# A minibinder against a Rhizobium leucaenae mu-crystallin family protein

The starting design was a 92-residue minibinder that laid its second and third helices against the target, an ornithine cyclodeaminase/alanine dehydrogenase-like protein from Rhizobium leucaenae. The structures and binding effects described here, however plausible, were computed and not measured.

Target sequence: MDCHRVGGSRTPATTAIIAKYCAKENARSALMIGTGAQGINTLPYLLTALPRLQTLRLFGTHPDGLAASLSTFAKYFPDREIELVKDVPEAVAASDIVMAASGRAAHPKIHTKWLKPGGLLISVASKGVEAGALHDADYAIATNEGQLGVTGKRLAGPEGVAKIDAELPDIVAGRKPGRNTQEDRVFAFSSGMIITDIPVAHALATRGIAAGRGKRVELWS

Starting design: SNKVAKIIISAGKKAYDKLKSMHEAGASKAAIEKEYFKIDDVFDKIEKKYKEELYDPEIGHIINTLDDMIENYAMNGEGADELKAYIDRLAQ

Predicted starting complex, target first:
């Protein structure tokens, strides 16, 4: 969910910023789950934000979406490869950063408990993750806590919607950490409305990745 | 199956009609959010009842696409024409 007239780049940009500020130090691998409109551009934005990632994995069930994601990524990073995965729980357990942009029909739903120590699970909306995903985390983030109560109500486990530890604007501003320890399994709920409240994510979304050149965005230096 | 797809499409059309009426009447953001939760509950029931049918990639794609378009229309007031066009294509 984004502010009015935001193109398809704002959700991928927000996801990349969450990963930049909340992944463990020396994160090396990422898994993208989902190849719909919310997922197609995510890996290029992620690699722009975290250029030292070594292993990039992709899972999707729709052939056209898979083809579009691969084509989009290759346009910006022709020298890098993406591993297509079949075993989702195994891939989650092997990845430092997991981004779930799958929808209501997702099978399987992603569990925070599948993460290895230090893993980060970013849920784009709430529908591709297990209901307990937020409660099971050692550290929980939302782009906007108010929006979590609106669009993230599916994350209410038996105890209701858990209190989050930090909002993304506070993390980006340095007022709160993105994780307490390098071993934390971190869950982040991403909503589209927050992007205008995070100038770095907004600038990335409006400037985009330089077309056809693989140019790094200078916003983070 | 064709049966489950028709149930999903019908729910999508009802959601579109209701949201369109509310937006045209100038309903508050809070009122539209409350209605969105009712719509989401309908799709939750479909998901629970037809879980295995949603494993079909085409059926799953339909409900996921409608979910995204309906949420965008409810929360941002955007994509009404695209949502209507998609529903119309699915119905024919």
């Amino acid at each position: 969910m984004d502010c009015h007239r935001v193109g398809g780049s704002r959700t991928p940009a927000t996801t990349a910023i969450i990963a930049k500020y909340c992944a463990k130090e020396n994160a090396r691998s990422a898994l993208m789950i989902g190849t719909g409109a919310q997922g197609i551009n995510t890996l290029p934005y992620l690699l722009t934000a975290l250029p030292r990632l070594q292993t990039l994995r992709l899972f999707g069930t729709h052939p056209d979406g898979l083809a579009a994601s691969l084509s989009t990524f290759a346009k910006y990073f022709p020298d890098r490869e993406i591993e297509l995965v079949k075993d989702v729980p195994e891939a989650v357990a092997a990845s430092d950063i997991v981004m779930a942009a799958s929808g209501r029909a997702a099978h399987p739903k992603i569990h925070t408990k599948w993460l290895k120590p230090g893993g980060l699970l970013i849920s784009v909306a709430s529908k591709g993750v297990e209901a307990g995903a937020l409660h099971d985390a050692d550290y929980a983030i939302a782009t906007n806590e108010g929006q979590l109560g609106v669009t993230g109500k599916r994350l209410a486990g038996p105890e209701g919607v858990a209190k989050i530890d930090a909002e993304l604007p506070d993390i980006v501003a340095g007022r709160k950490p993105g994780r307490n320890t390098q071993e934390d399994r971190v869950f982040a709920f991403s909503s589209g409305m927050i992007i205008t409240d995070i100038p770095v994510a907004h600038a990335l979304a409006t400037r985009g990745i330089a077309a056809g050149r693989g140019k790094r965005v200078e916003l983070w230096s | 199956s064709n049966k489950v797809a028709k149930i999903i499409i019908s729910a999508g059309k009802k959601a579109y009609d209701k949201l369109k009426s509310m937006h045209e009447a100038g309903a508050s953001k809070a009122a539209i959010e409350k209605e969105y939760f009712k719509i989401d509950d309908v799709f939750d029931k479909i998901e629970k009842k037809y879980k295995e049918e949603l494993y079909d990639p085409e059926i799953g794609h339909i409900i996921n696409t409608l979910d995204d378009m309906i949420e965008n229309y409810a929360m941002n007031g955007e994509g009404a024409d695209e949502l209507k066009a998609y529903i119309d294509r699915l119905a024919q």

The binder's Asp40, Asp44, Glu47, Asp67 and Glu71 formed salt bridges with a basic patch made of target Arg104, Lys109, Lys127 and Arg154. Binder Glu33, Phe37 and Met75 rested against target Val150, while binder Phe43, Leu54, Tyr55, Ile63 and Asn64 lined the target loop running from Gly103 to His107. Each candidate was made from the best design so far, called the parent, and compared with it.

## Lys14Gln

According to the prediction, the Lys14Gln candidate bound about as well as the parent. Position 14 lay on the binder's first helix, and neither side chain made a lasting target contact, which probably explains the indifference. The parent was kept.

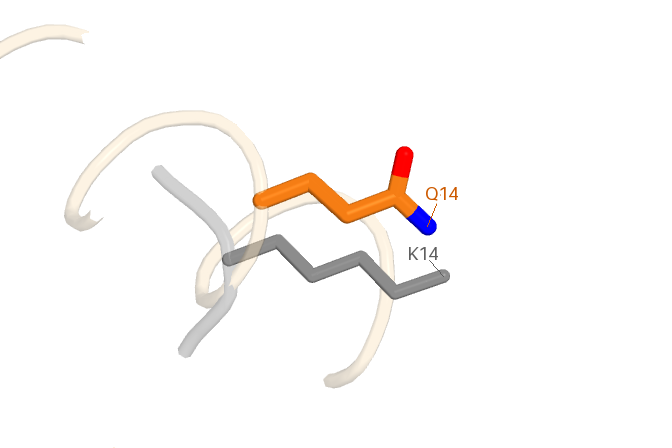
Lys14Gln, with the old side chain gray and the new one orange; target residues, blue in close-ups, are too distant to appear here. The close-ups each come from a single predicted structure, whose polar contacts are dashed; some don't hold up in repeat predictions, and the text doesn't count them.

## Asp44Val and Glu47Asp

With Asp44Val and Glu47Asp, the target was expected to be held more weakly. On the second helix, valine gave up Asp44's salt bridges to target Arg104 and Arg154. The shorter Asp47 still paired with target Lys109 and gained a hydrogen bond to His107, but no longer bridged to either arginine, and the binder shifted. Reduced charge pairing was the likely cost, though neither mutation was tested alone. Both were dropped.

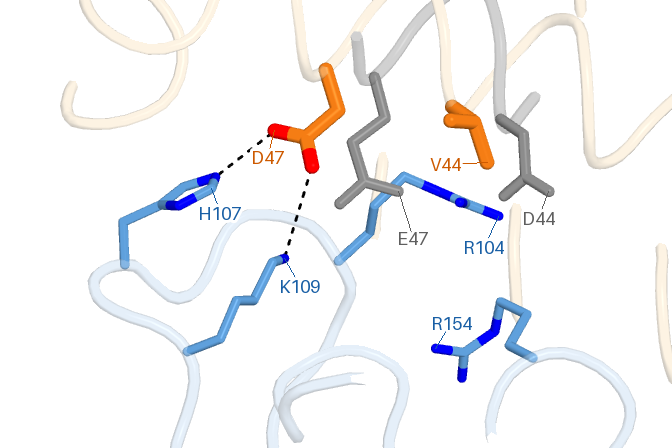
Asp44Val and Glu47Asp with target Arg104, His107, Lys109 and Arg154.

## Pro57Arg

For Pro57Arg, predicted binding was lower. The proline, early in the third helix, had only grazed target Thr61 and His62, whereas arginine lay against Pro63. Binder Asp40 switched from target Lys127 to Arg154, and binder Tyr55 lost its hydrogen bond to target His107. Proline's rigidity may have helped position this region, and it was retained.

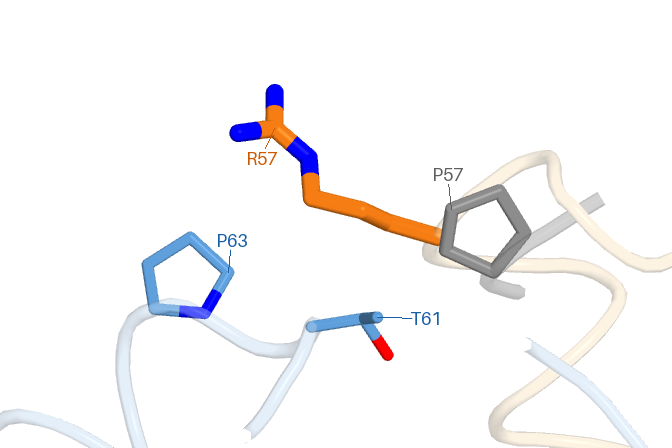
Pro57Arg with target Thr61 and Pro63.

## Glu78Gly

The Glu78Gly candidate was predicted to bind much like the parent. This loop glutamate had only brushed target Arg5, and glycine made no persistent contact. Binder His61 left target His62 and binder Glu71 lost its salt bridge to target Lys127, suggesting that neither interaction was essential. The parent stayed.

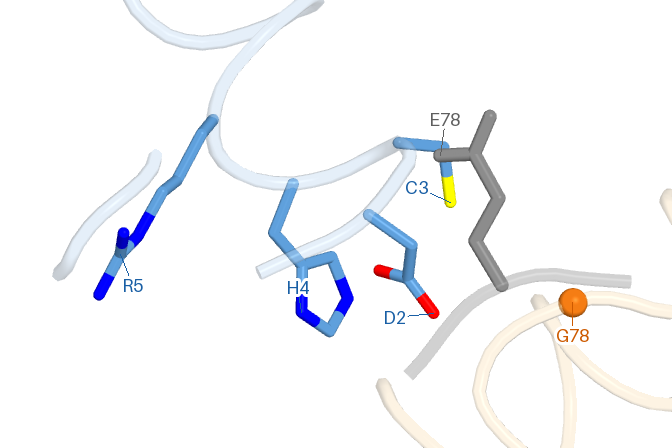
Glu78Gly with target Asp2, Cys3, His4 and Arg5.

## Asp44Ser and Glu71Tyr

Had Asp44Ser and Glu71Tyr been adopted, the modelled hold on the target would have been weaker. Ser44 offered a hydrogen bond to target Arg104 in place of salt bridges to Arg104 and Arg154. On the third helix, Tyr71 lost the pairing with target Lys127 and found no stable partner. The binder moved, taking its Glu33 and Met75 off target Val150. Removing acids that faced a basic surface plausibly accounted for the decline.

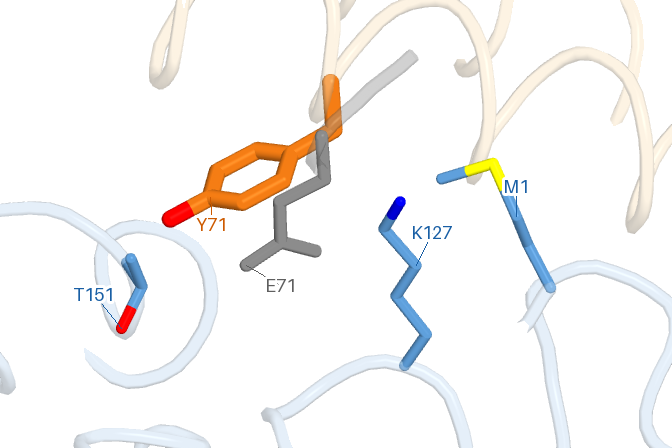
Glu71Tyr with target Met1, Lys127 and Thr151.

## Phe37Ser and His61Arg

For Phe37Ser with His61Arg, computed binding was higher. Phe37, on the second helix, had leaned on target Val150 and Lys153; the small, polar serine instead hydrogen-bonded to Lys153, including through backbone. Arg61, on the third helix, kept histidine's contact with target His62 and added a salt bridge to the target's Asp64.

As the binder resettled, its Tyr36 met target Thr151 and its Pro57 gained a backbone hydrogen bond to target His62. Either mutation, or the shift, could have supplied the benefit. This candidate became the parent.

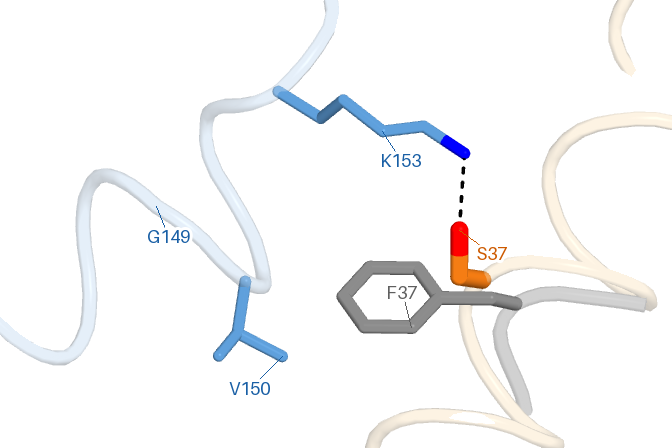
Phe37Ser with target Gly149, Val150 and Lys153.

## Phe43Trp and Glu78Val

In the prediction, the candidate carrying Phe43Trp and Glu78Val bound about the same as the parent. On the second helix, tryptophan lay against target Arg104 as phenylalanine had, so the larger ring apparently added little. Valine lost only a glancing contact with target Arg10. Target Lys127 changed its salt-bridge partner from binder Asp40 to Asp67. Neither mutation was kept.

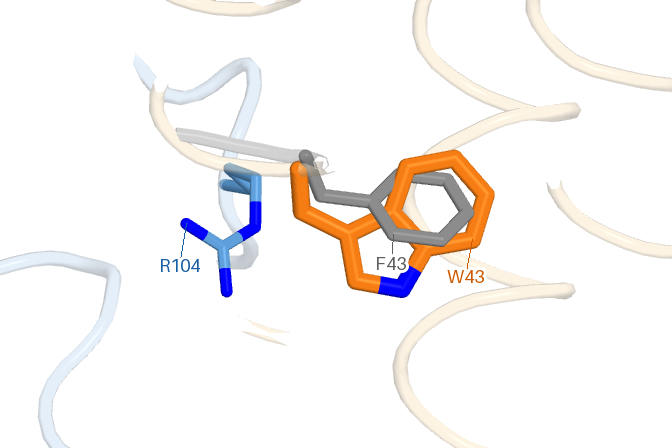
Phe43Trp with target Arg104.

## Asn64Asp

With Asn64Asp, the target was predicted to be held more tightly. Like asparagine, this third-helix aspartate sat against target Gly103 and hydrogen-bonded to the backbone of Arg104 and Ala105. Binder Asp67 also gained a salt bridge to target Lys127. A carboxylate of nearly the same shape probably accepted those backbone hydrogen bonds more strongly and suited the positive surroundings. The mutation was carried forward alongside Phe37Ser and His61Arg.

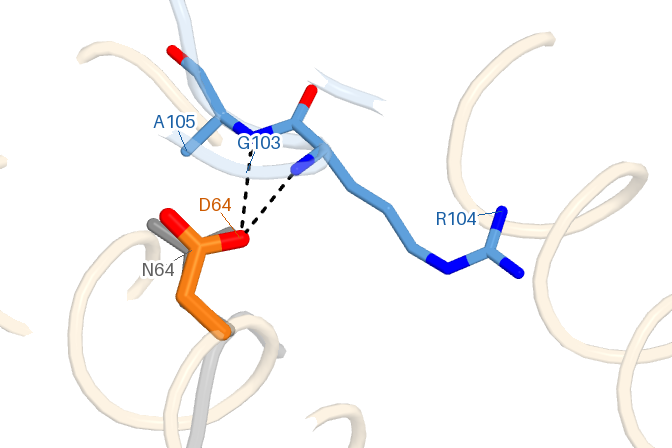
Asn64Asp with target Gly103, Arg104 and Ala105.

## Phe43Leu and Leu54Glu

For Phe43Leu with Leu54Glu, modelled binding was far lower. Leu43 still touched target Arg104, but Glu54, late in the second helix, lost leucine's contact with target Ala105. Binder Tyr50, Ile63 and Asp64 met that alanine instead, while binder Glu47 lost its bridge to target Arg104 and binder Pro57 its bond to target His62. A charge may have suited the nonpolar site poorly, though losing the aromatic ring could also have mattered. The parent was retained.

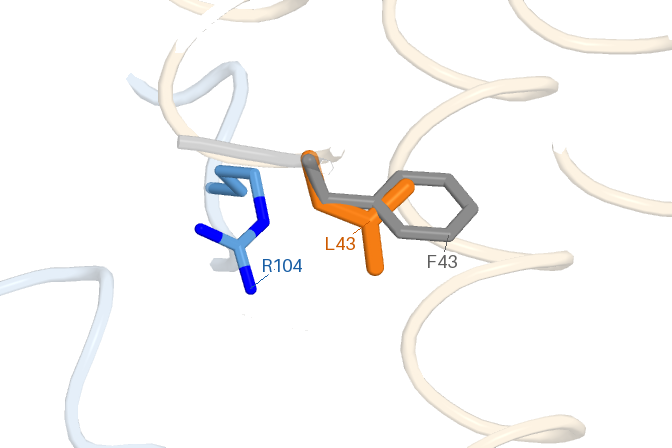
Phe43Leu with target Arg104.

## Leu54Val and Arg61Met

The candidate with Leu54Val and Arg61Met was predicted to bind far worse than the parent and was discarded. Leu54 had covered target Ala105, and Arg61 had engaged target His62 and Asp64. Valine's shorter reach and methionine's lack of charge were possible causes, but the binder could not be placed reliably, so its new contacts were unknown.

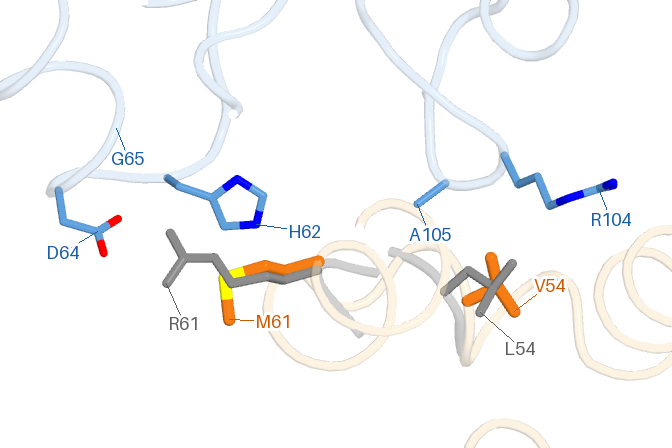
Leu54Val and Arg61Met laid onto the parent's pose, with target His62, Asp64, Gly65, Arg104 and Ala105.

## Arg61Asn and Glu71Thr

Had Arg61Asn and Glu71Thr been adopted, the target would have been held about equally tightly, by prediction. Asn61 let go of target His62 and Asp64, while Thr71 lost the bridge to target Lys127 and only skimmed Thr151. Binder Tyr36 gained contact with target Val150, and binder Pro57 lost its bond to target His62. The contacts did not readily explain so little change; the salt bridges from positions 61 and 71 seemed dispensable in this parent, which was kept.

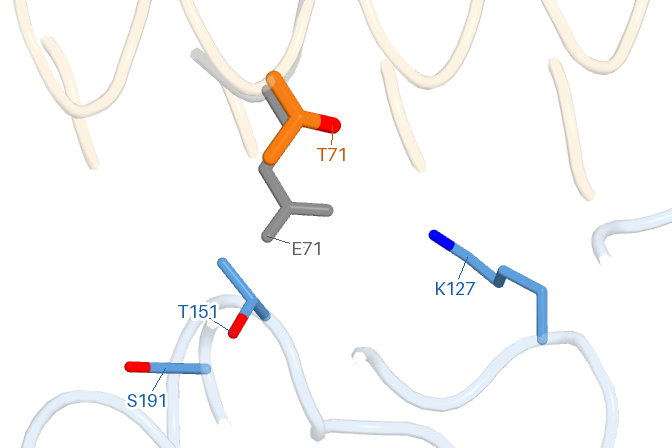
Glu71Thr with target Lys127, Thr151 and Ser191.

## Asp67Gln

For Asp67Gln, predicted binding fell steeply. This third-helix aspartate had formed salt bridges with target Arg104 and Lys127. Neutral glutamine merely hydrogen-bonded to the former and rested on the latter, and a new hydrogen bond from binder Asp68 to target Gln38 did not compensate. The negative charge probably mattered most, although glutamine is also longer. Asp67 stayed.

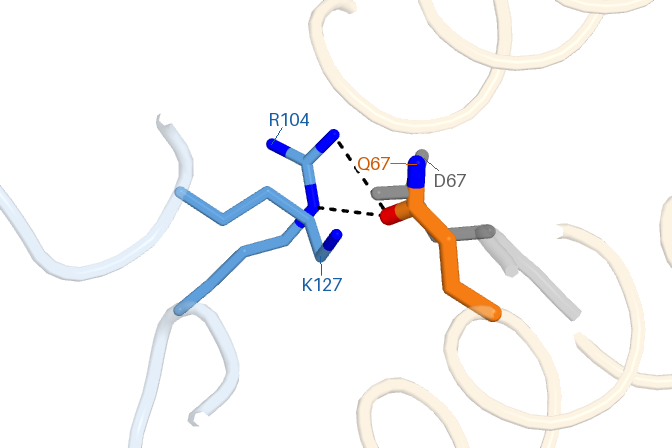
Asp67Gln with target Arg104 and Lys127.

## Phe43Met and Glu47Lys

According to the prediction, the candidate with Phe43Met and Glu47Lys bound far worse than the parent. Phe43 had flanked target Arg104, and Glu47 had paired with Arg104, Lys109 and Arg154. No trustworthy arrangement of the complex emerged. Repulsion between the new lysine and the basic patch was a reasonable inference, but methionine's share could not be separated. Both mutations were rejected.

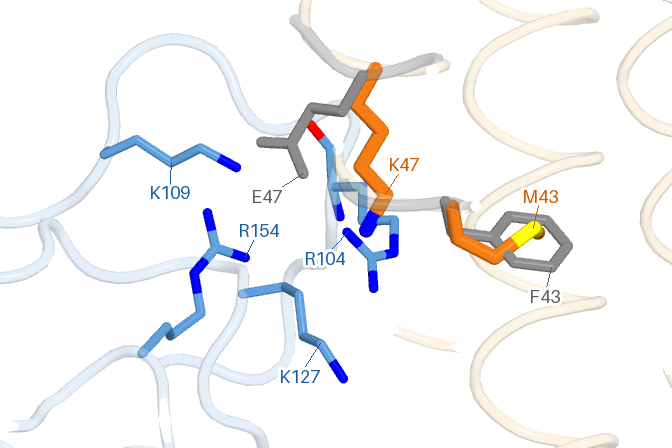
Phe43Met and Glu47Lys laid onto the parent's pose, with target Arg104, Lys109, Lys127 and Arg154.

## Asp64Gln

With Asp64Gln in the binder, the target was expected to be held far more weakly. Glutamine lay against target Ser102 and Gly103, and its hydrogen bonds went to the backbone of Ala101 and Gly103 instead of Arg104 and Ala105. Binder Met75 gained contact with target Gln147. Since asparagine, also neutral, had made the original bonds, extra length probably compounded the loss of charge. Aspartate was kept.

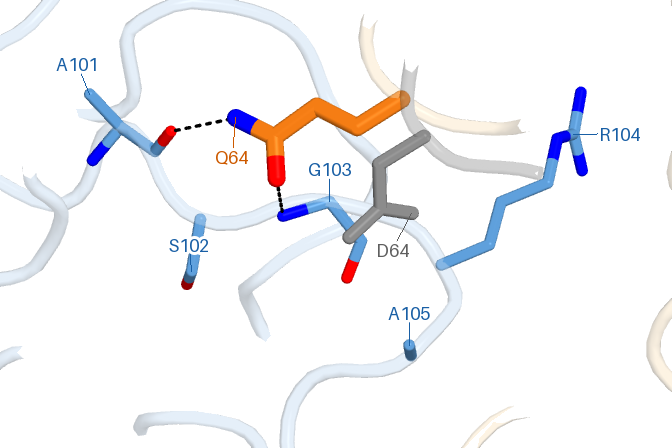
Asp64Gln with the target stretch from Ala101 to Ala105.

## Glu47Gln and Pro57Leu

For Glu47Gln with Pro57Leu, computed binding was much lower. Gln47 touched target Arg104 and Lys109 but formed no salt bridges, and Leu57 traded the backbone bond to target His62 for contact with Thr61. The binder shifted: its Asp44 gained a bridge to target Lys109, but its Ser37 lost the bonds to target Lys153 and its Asp40 the bridge to target Lys127. Either the missing charge or the missing proline could have been responsible, and the parent stood.

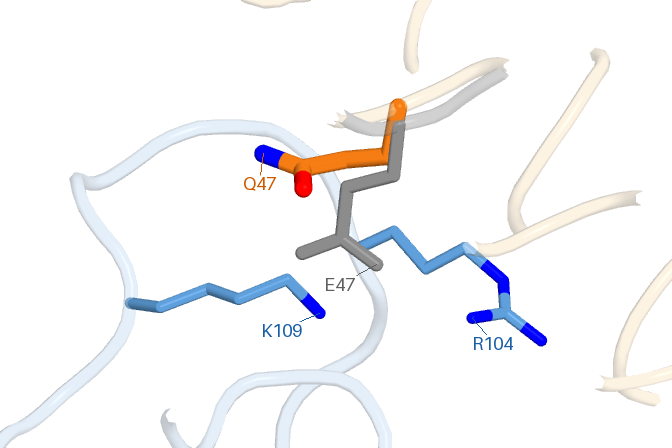
Glu47Gln with target Arg104 and Lys109, with the parent laid onto the new pose.

## Final design and target preferences

The best design carried Phe37Ser, His61Arg and Asn64Asp. It was predicted to bind far better than the starting design, through a confidently modelled interface.

Final design: SNKVAKIIISAGKKAYDKLKSMHEAGASKAAIEKEYSKIDDVFDKIEKKYKEELYDPEIGRIIDTLDDMIENYAMNGEGADELKAYIDRLAQ

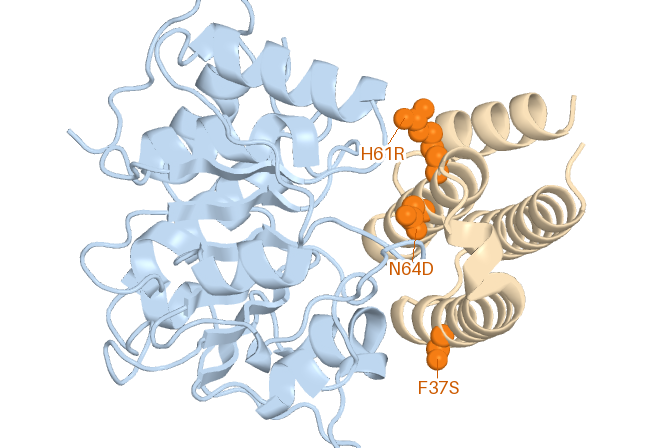
The final complex, with the target pale blue, the binder pale orange and the side chains of Phe37Ser, His61Arg and Asn64Asp as orange spheres.

The predictions favored an acidic binder face around target Arg104, Lys109, Lys127 and Arg154. The clearest preferences were for aspartate at binder position 64, against the loop backbone, and at 67, between Arg104 and Lys127. Proline also did better at 57 than arginine. Paired mutations gave less direct support to binder Asp44 and Glu47, an aromatic ring at 43, leucine at 54 and serine at 37. Binder positions 14 and 78 tolerated change, as did 61 and 71 when given small polar residues. The changes to avoid were neutralizing or reversing the central acids, lengthening residue 64, replacing Pro57 and, less certainly, shortening or charging Leu54.